Client: The target is a MarR family winged helix-turn-helix transcriptional regulator from Pseudomonadota, with this sequence: MASRKLSAIYDAALAPAGLTLAQYALMRAVKSNQPVSLTDLGRELELERSTVGRNVKVLERLGALALTRGSEDQREAVVMLTESGTTMLEAALPLWQGCQATIRNQLGTGLDETIQALMNVV

The starting binder is a nanobody, numbered sequentially along its chain: QVQLVESGGGLVQAGGSLRLSCAASGLTFSRSNLGWFRQAPGKEREFVAAILVIGVAIYADSVKGRFTISRDNSKNTQYLQMNSLKPEDTAVYYCAARDLAYDLGLGEYHYWGQGTQVTVSS

Structure prediction before any mutation:
């Protein structure tokens, strides 16, 4: 219940940059770990591989991510940000930060740190 | 009723230019993320360009520097200026919009035009 309400708040804040919170979190994980497999992204984000695969496909269709075959393991694709994806992510950061600041002002520092841990992809 | 109507497609020689237009009724472009996608025969629909509510324009790597997306909010219309066209640009081009007033945080475009054919001959 509470996590669904928080996601909706972040989704609304990020929508002008063309991203949901889930998409933002995934792209942050890709930025930090690229080139990265779907399996490793799933482990990093604590998501099922099938869920990561669907989310990556959506972002690929939006031009934000690229899938390529890894040079060492051609059977598993790796994910990287495109130039457009980097631009989208940079545009989203201040929106995310503004949302964080608003929530911190309403919830206090202790709960703020808990929210940051759950939503943190840096 | 939301309608997106593309125009400006056609046949052009390689190296030439076309300007696609997309006019909307039933939604307001000034509060929408806007995009262009294309689909060649036998291929998946791919991202071409987007202009976000926050004013950021995003392009697929294959069209960057050649295509320019813009909008005219007074006419509720978006445009795709396509310069230095190549045979590889041949496709049906689709106008797309995500109206942030009705957004449920899904991250994908909700409204699509019927498409306009662009054919680039060598």
């Amino acid at each position: 219940m509470a996590s669904r309400k928080l996601s909706a708040i972040y989704d609304a804040a990020l929508a002008p940059a063309g991203l949901t919170l889930a998409q933002y979190a995934l792209m942050r994980a890709v930025k930090s770990n690229q080139p990265v497999s779907l399996t490793d992204l799933g482990r990093e984000l604590e998501l099922e591989r099938s869920t990561v695969g669907r989310n990556v496909k959506v972002l690929e269709r939006l031009g934000a991510l690229a899938l390529t075959r890894g040079s060492e393991d051609q059977r598993e694709a790796v994910v990287m940000l495109t130039e457009s994806g980097t631009t989208m992510l940079e545009a989203a950061l201040p929106l995310w930060q503004g949302c964080q600041a608003t929530i911190r002002n309403q919830l206090g520092t202790g709960l703020d740190e808990t929210i940051q841990a759950l939503m943190n992809v840096v | 009723q939301v309608q997106l109507v593309e125009s400006g497609g056609g046949l052009v020689q390689a190296g030439g230019s076309l300007r696609l237009s997309c006019a909307a009724s039933g939604l307001t472009f000034s509060r929408s993320n806007l995009g262009w996608f294309r689909q060649a025969p036998g291929k998946e629909r791919e991202f071409v360009a987007a202009i976000l509510v926050i004013g950021v324009a995003i392009y697929a790597d294959s069209v960057k520097g050649r295509f320019t997306i813009s909008r005219d909010n007074s006419k509720n219309t978006q445009y795709l200026q396509m310069n230095s066209l190549k045979p590889e640009d041949t496709a049906v081009y689709y106008c797309a919009a995500r109206d942030l007033a009705y957004d449920l945080g899904l991250g994908e475009y909700h409204y699509w035009g019927q498409g306009t054919q662009v054919t680039v001959s060598s």

Where do they meet?

Consultant: At a mostly helical site. The binder's CDR2 lies against the target's Pro16, Ala17, Ser84 and Met88, while CDR3 reaches Ala15, Pro16, Val58 and Leu62. The framework adds salt bridges, from Glu44 to target Lys57 and from Lys64 to target Glu83. Every structure and binding effect I describe is a computational prediction, not a measurement.

Client: Does leucine in place of the binder's Gly107 strengthen or weaken the complex?

Consultant: It is predicted to weaken it. This CDR3 glycine only grazes the target's Gly18, Thr20, Gln23 and Leu62. The candidate has no reliable pose, so crowding by leucine is only a guess.

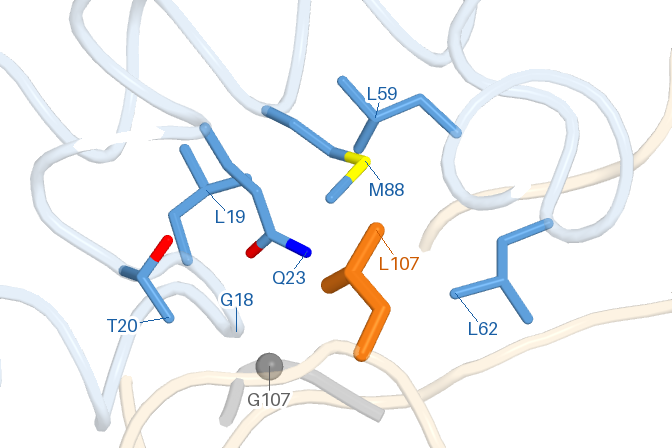
Leucine in place of Gly107 near target Gly18, Thr20, Gln23 and Leu62, with the old side chain gray, the new one orange and target residues blue. In every panel, a dashed line is a polar contact in that particular model; the discussion ignores those that don't recur across predictions.

Client: Characterise the effect of histidine in place of Leu52 with serine in place of Tyr109.

Consultant: Very unfavourable: predicted binding suffers badly. Leu52 in CDR2 rests on target Ala17, and Tyr109 in CDR3 on target Leu62. Both substitutions may spoil hydrophobic contacts, but the pose is uncertain and neither is isolated.

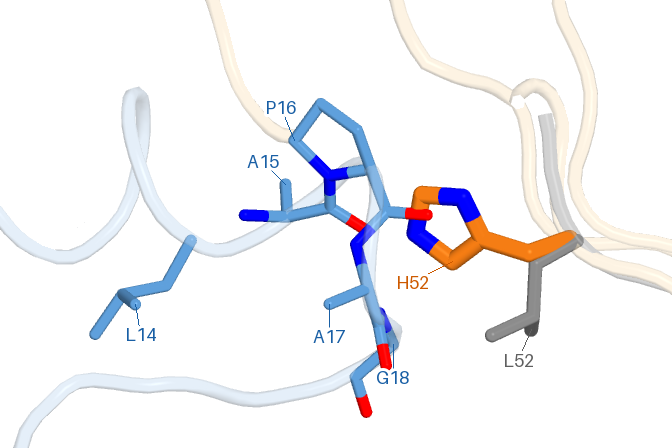
Histidine in place of Leu52, laid onto the earlier pose, near target Pro16, Ala17 and Gly18.

Client: With leucine in place of Ile54, does the binder hold on more tightly?

Consultant: Seemingly not; its predicted grip loosens. Ile54 in CDR2 sits against the target's Pro16 and Ala17. Leucine, the same size but branched differently, yields no dependable pose, which suggests that shape matters here.

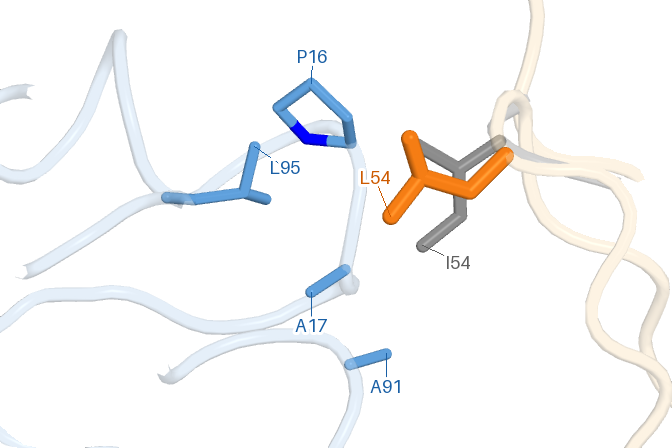
Leucine in place of Ile54, near target Pro16, Ala17, Ala91 and Leu95.

Client: Would isoleucine in place of Val53 with phenylalanine in place of Arg98 outcompete the incumbent, our best so far?

Consultant: No, it is predicted to lose. Val53 in CDR2 brushes target Pro16, and Arg98 in CDR3 skims target Ala15, Gly18 and Leu19. The candidate cannot be placed with confidence, so the contacts offer no explanation.

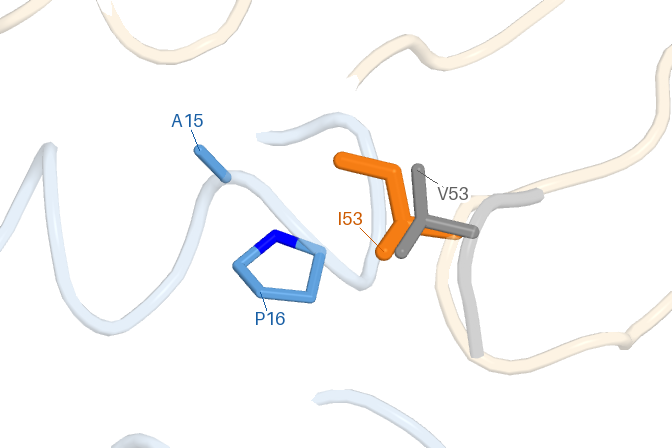
Isoleucine in place of Val53, beside target Ala15 and Pro16.

Client: Does glutamate in place of Ile58 strengthen or weaken the complex?

Consultant: It weakens the modelled complex greatly. Ile58 in CDR2 lies on the target's Ser84 and Met88. There is no trustworthy new pose, but a negative charge presumably sits poorly against methionine and near target Glu83.

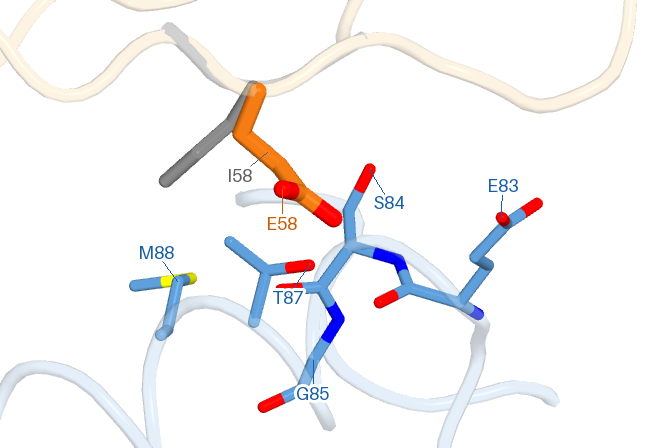
Glutamate in place of Ile58, laid onto the earlier pose, near target Glu83, Ser84 and Met88.

Client: How would you characterise serine in place of Leu106?

Consultant: Very favourable: predicted binding improves greatly, and this becomes the incumbent. The CDR3 leucine hardly reaches target Thr20, and serine hardly reaches Gln23. The gains lie elsewhere. The binder's Ile54 gives up target Ala17 but gains a backbone hydrogen bond with Pro16 and contact with Leu95, while the binder's Glu108 forms a salt bridge with target Arg61. Perhaps the smaller, polar residue lets the nanobody settle differently.

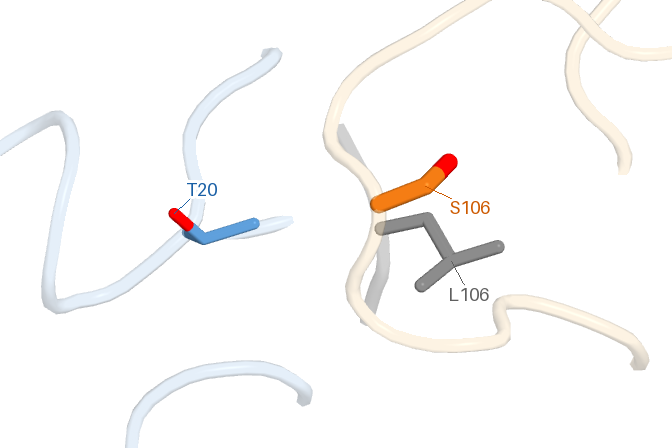
Serine in place of Leu106, near target Thr20.

Client: Do phenylalanine in place of Leu100 and glycine in place of Asp103 give a tighter hold?

Consultant: Seemingly not; the predicted grip loosens sharply. Both are in CDR3. Phenylalanine meets the target's Ala15 and Pro16 as leucine does, and neither residue at 103 makes steady contact. The binder's Ile54, however, returns to target Ala17, losing Leu95 and its hydrogen bond with Pro16. Either the larger ring or a looser loop could be responsible.

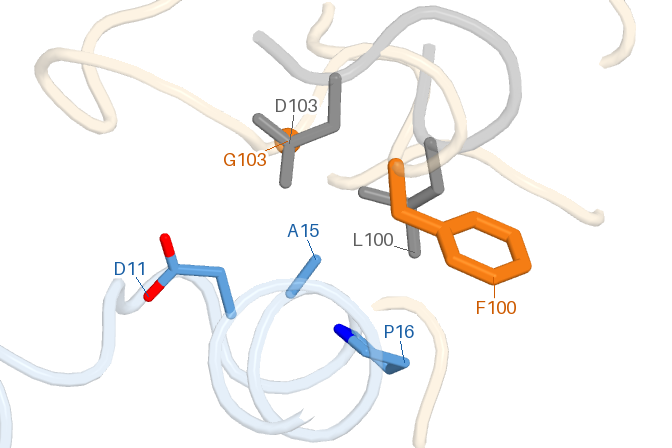
Phenylalanine in place of Leu100 and glycine in place of Asp103, with target Asp11, Ala15 and Pro16.

Client: Would proline in place of Ile54 outcompete the incumbent?

Consultant: No, it is expected to lose heavily. Isoleucine nestles against the target's Pro16, Ala91 and Leu95, while proline keeps only the Pro16 packing. The backbone hydrogen bond also goes, as might be expected from a residue with no amide hydrogen.

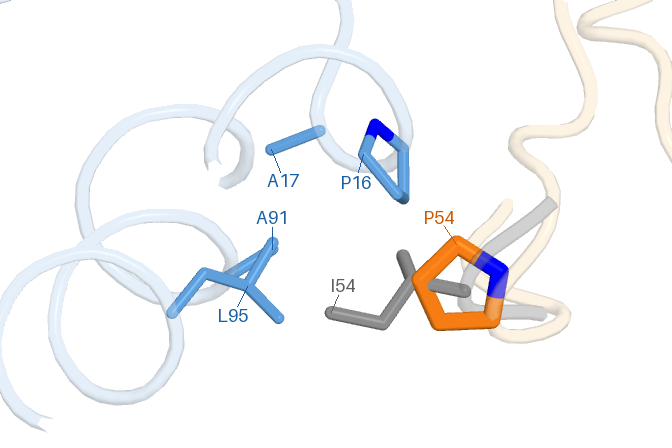
Proline in place of Ile54, near target Pro16, Ala91 and Leu95.

Client: Does tryptophan in place of Ile54 strengthen or weaken the complex?

Consultant: It weakens it severely in the prediction. Isoleucine's snug arrangement gives way to no credible pose. The indole may be too bulky for the space between the target's Pro16, Ala91 and Leu95.

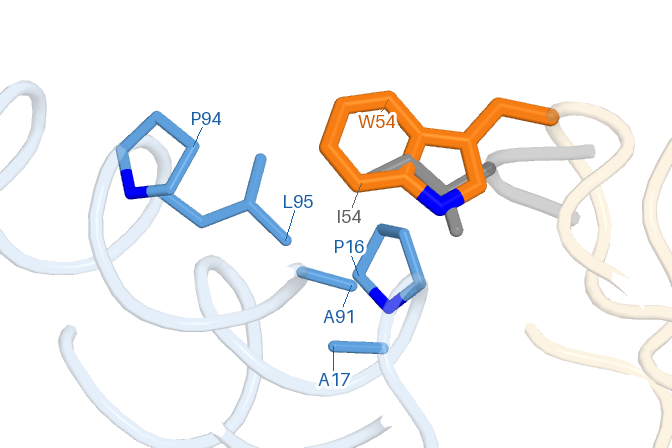
Tryptophan in place of Ile54, near target Pro16, Ala91, Pro94 and Leu95.

Client: Characterise leucine in place of Ile54, now with Ser106 present.

Consultant: Unfavourable: computed binding suffers. Leucine touches the target's Pro16 and Ala17 but loses Ala91, Leu95 and the backbone hydrogen bond. Isoleucine's branching close to the backbone probably suits both this hollow and the loop's shape.

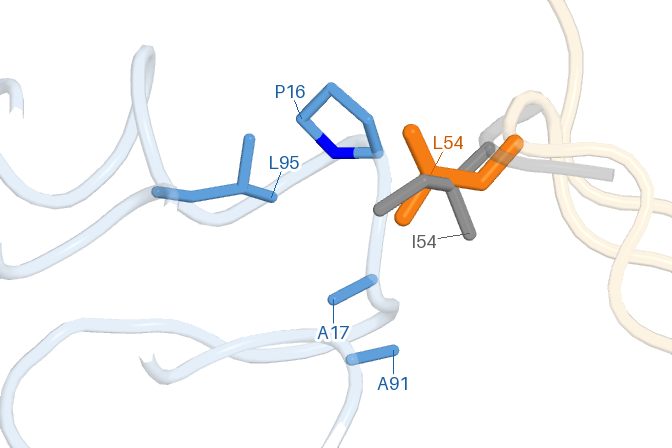
Leucine in place of Ile54, with target Pro16, Ala17, Ala91 and Leu95.

Client: Does isoleucine in place of Leu100 tighten the hold?

Consultant: Seemingly yes, by the prediction, and it joins Ser106 in the incumbent. Both side chains lie on the target's Ala15 and Pro16. A subtly closer fit is possible, but the contacts do not explain the gain.

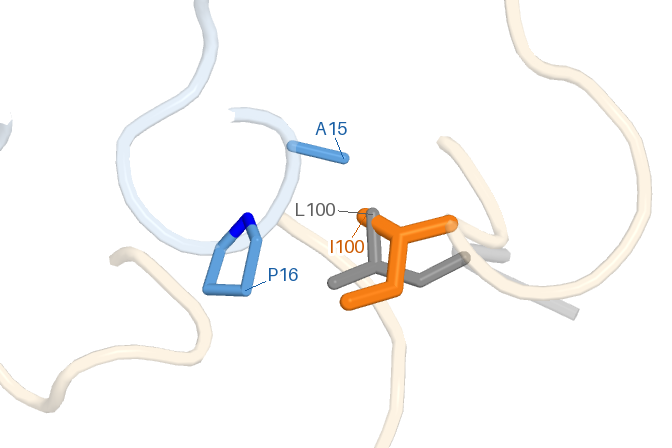
Isoleucine in place of Leu100, against target Ala15 and Pro16.

Client: Would isoleucine in place of Val56 outcompete the incumbent?

Consultant: Plausibly not; they look evenly matched in the prediction. This CDR2 valine skirts the target's Thr87 and Ala91. Isoleucine settles on Thr87, apparently to little benefit, so valine stays.

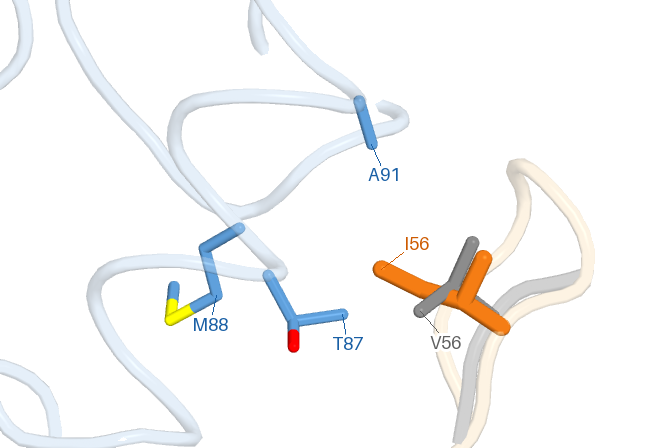
Isoleucine in place of Val56, near target Thr87, Met88 and Ala91.

Client: Do phenylalanine in place of Leu52 and threonine in place of Ile58 strengthen or weaken the complex?

Consultant: They are predicted to strengthen it, and both enter the incumbent. Phenylalanine keeps target Ala17 and adds Gly18 and Met88. Threonine gives up Met88, stays against target Ser84 and Thr87, and hydrogen-bonds to Ser84. Meanwhile the binder's Tyr59 loses its backbone hydrogen bond to Ser84, and Ile54 trades target Leu95 for Ala17. The ring may cover what the smaller threonine vacates, but neither substitution can be credited alone.

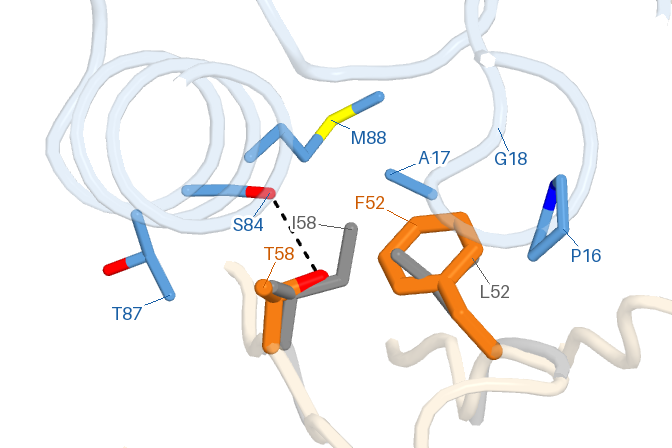
Threonine in place of Ile58 and phenylalanine in place of Leu52, with target Ala17, Gly18, Ser84, Thr87 and Met88.

Client: Characterise isoleucine in place of Val53 with leucine in place of Ile100.

Consultant: Unfavourable: predicted binding suffers. Position 53 keeps its packing and backbone hydrogen bond with target Pro16, and position 100 still meets target Ala15 and Pro16. Undoing the earlier gain at 100 is a plausible cause, though the other substitution may contribute.

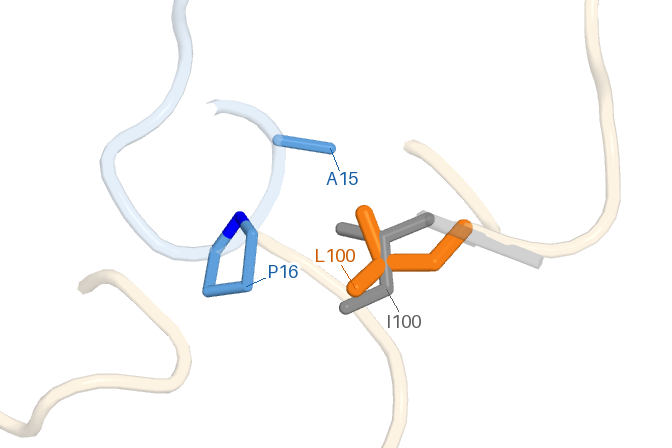
Leucine in place of Ile100, beside target Ala15 and Pro16.

Client: With tyrosine in place of Gly105, is the hold tighter?

Consultant: Seemingly not; the modelled grip stays similar, and the incumbent stands. This CDR3 glycine just brushes target Thr20, and tyrosine finds no lasting contact, so its ring seems to add nothing.

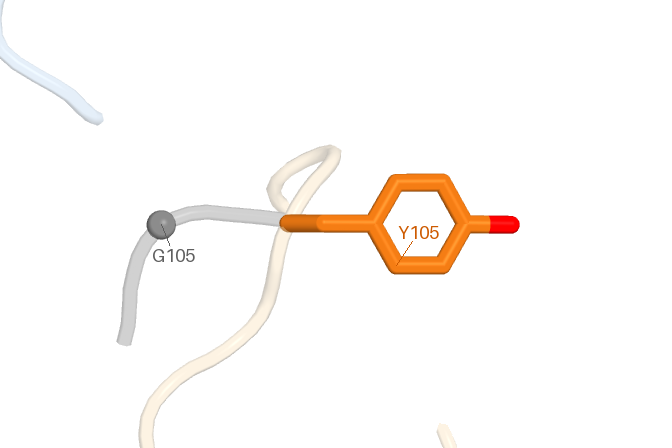
Tyrosine in place of Gly105, with the old binder laid onto the new pose and no target residue close enough to draw.

Client: Would threonine in place of Ser106 outcompete the incumbent?

Consultant: Plausibly not; the prediction has them about level, so serine stays. Serine lightly touches the target's Thr20 and Gln23. With threonine, a backbone hydrogen bond to Gln23 appears, without evident benefit.

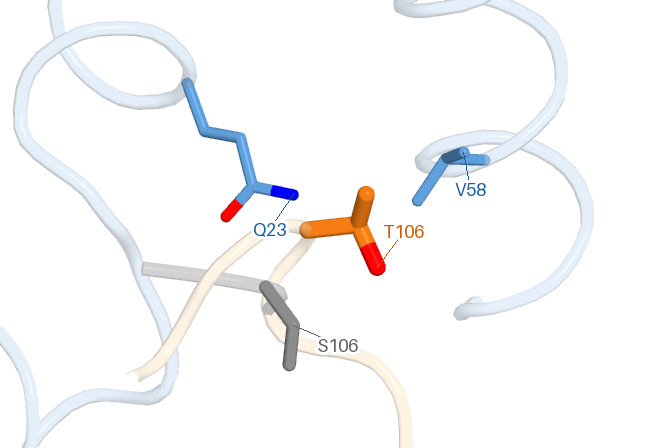
Threonine in place of Ser106, near target Gln23 and Val58.

Client: Which design comes out best overall?

Consultant: The one carrying Phe52, Thr58, Ile100 and Ser106. It has a confidently modelled interface and is predicted to bind far better than the start. Its sequence is: QVQLVESGGGLVQAGGSLRLSCAASGLTFSRSNLGWFRQAPGKEREFVAAIFVIGVATYADSVKGRFTISRDNSKNTQYLQMNSLKPEDTAVYYCAARDIAYDLGSGEYHYWGQGTQVTVSS

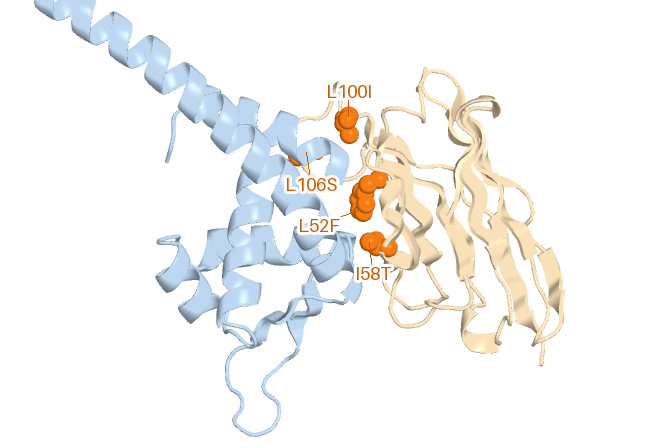
The whole final complex, with the target pale blue, the binder pale orange and side chains that differ from the start as orange spheres.

Client: What does this target want from a binder?

Consultant: The predictions favour hydrophobic cover of the target's Ala15, Pro16 and Ala17, with isoleucine at binder positions 54 and 100 and backbone hydrogen bonds from Val53 and Ile54 to Pro16. They favour aromatic Phe52, reaching target Met88, together with Thr58, bonding to target Ser84, and a small polar residue at 106. Around that core, the binder's Phe47 and Tyr109 cover target Leu62, while Lys64 and Glu108 pair with target Glu83 and Arg61.

They disfavour leucine, proline or tryptophan at 54, glutamate at 58 and leucine at 107. The pairs His52 with Ser109, Ile53 with Phe98, and Phe100 with Gly103 also fare poorly, while the extra bulk tried at 56 and 105 brings no predicted gain.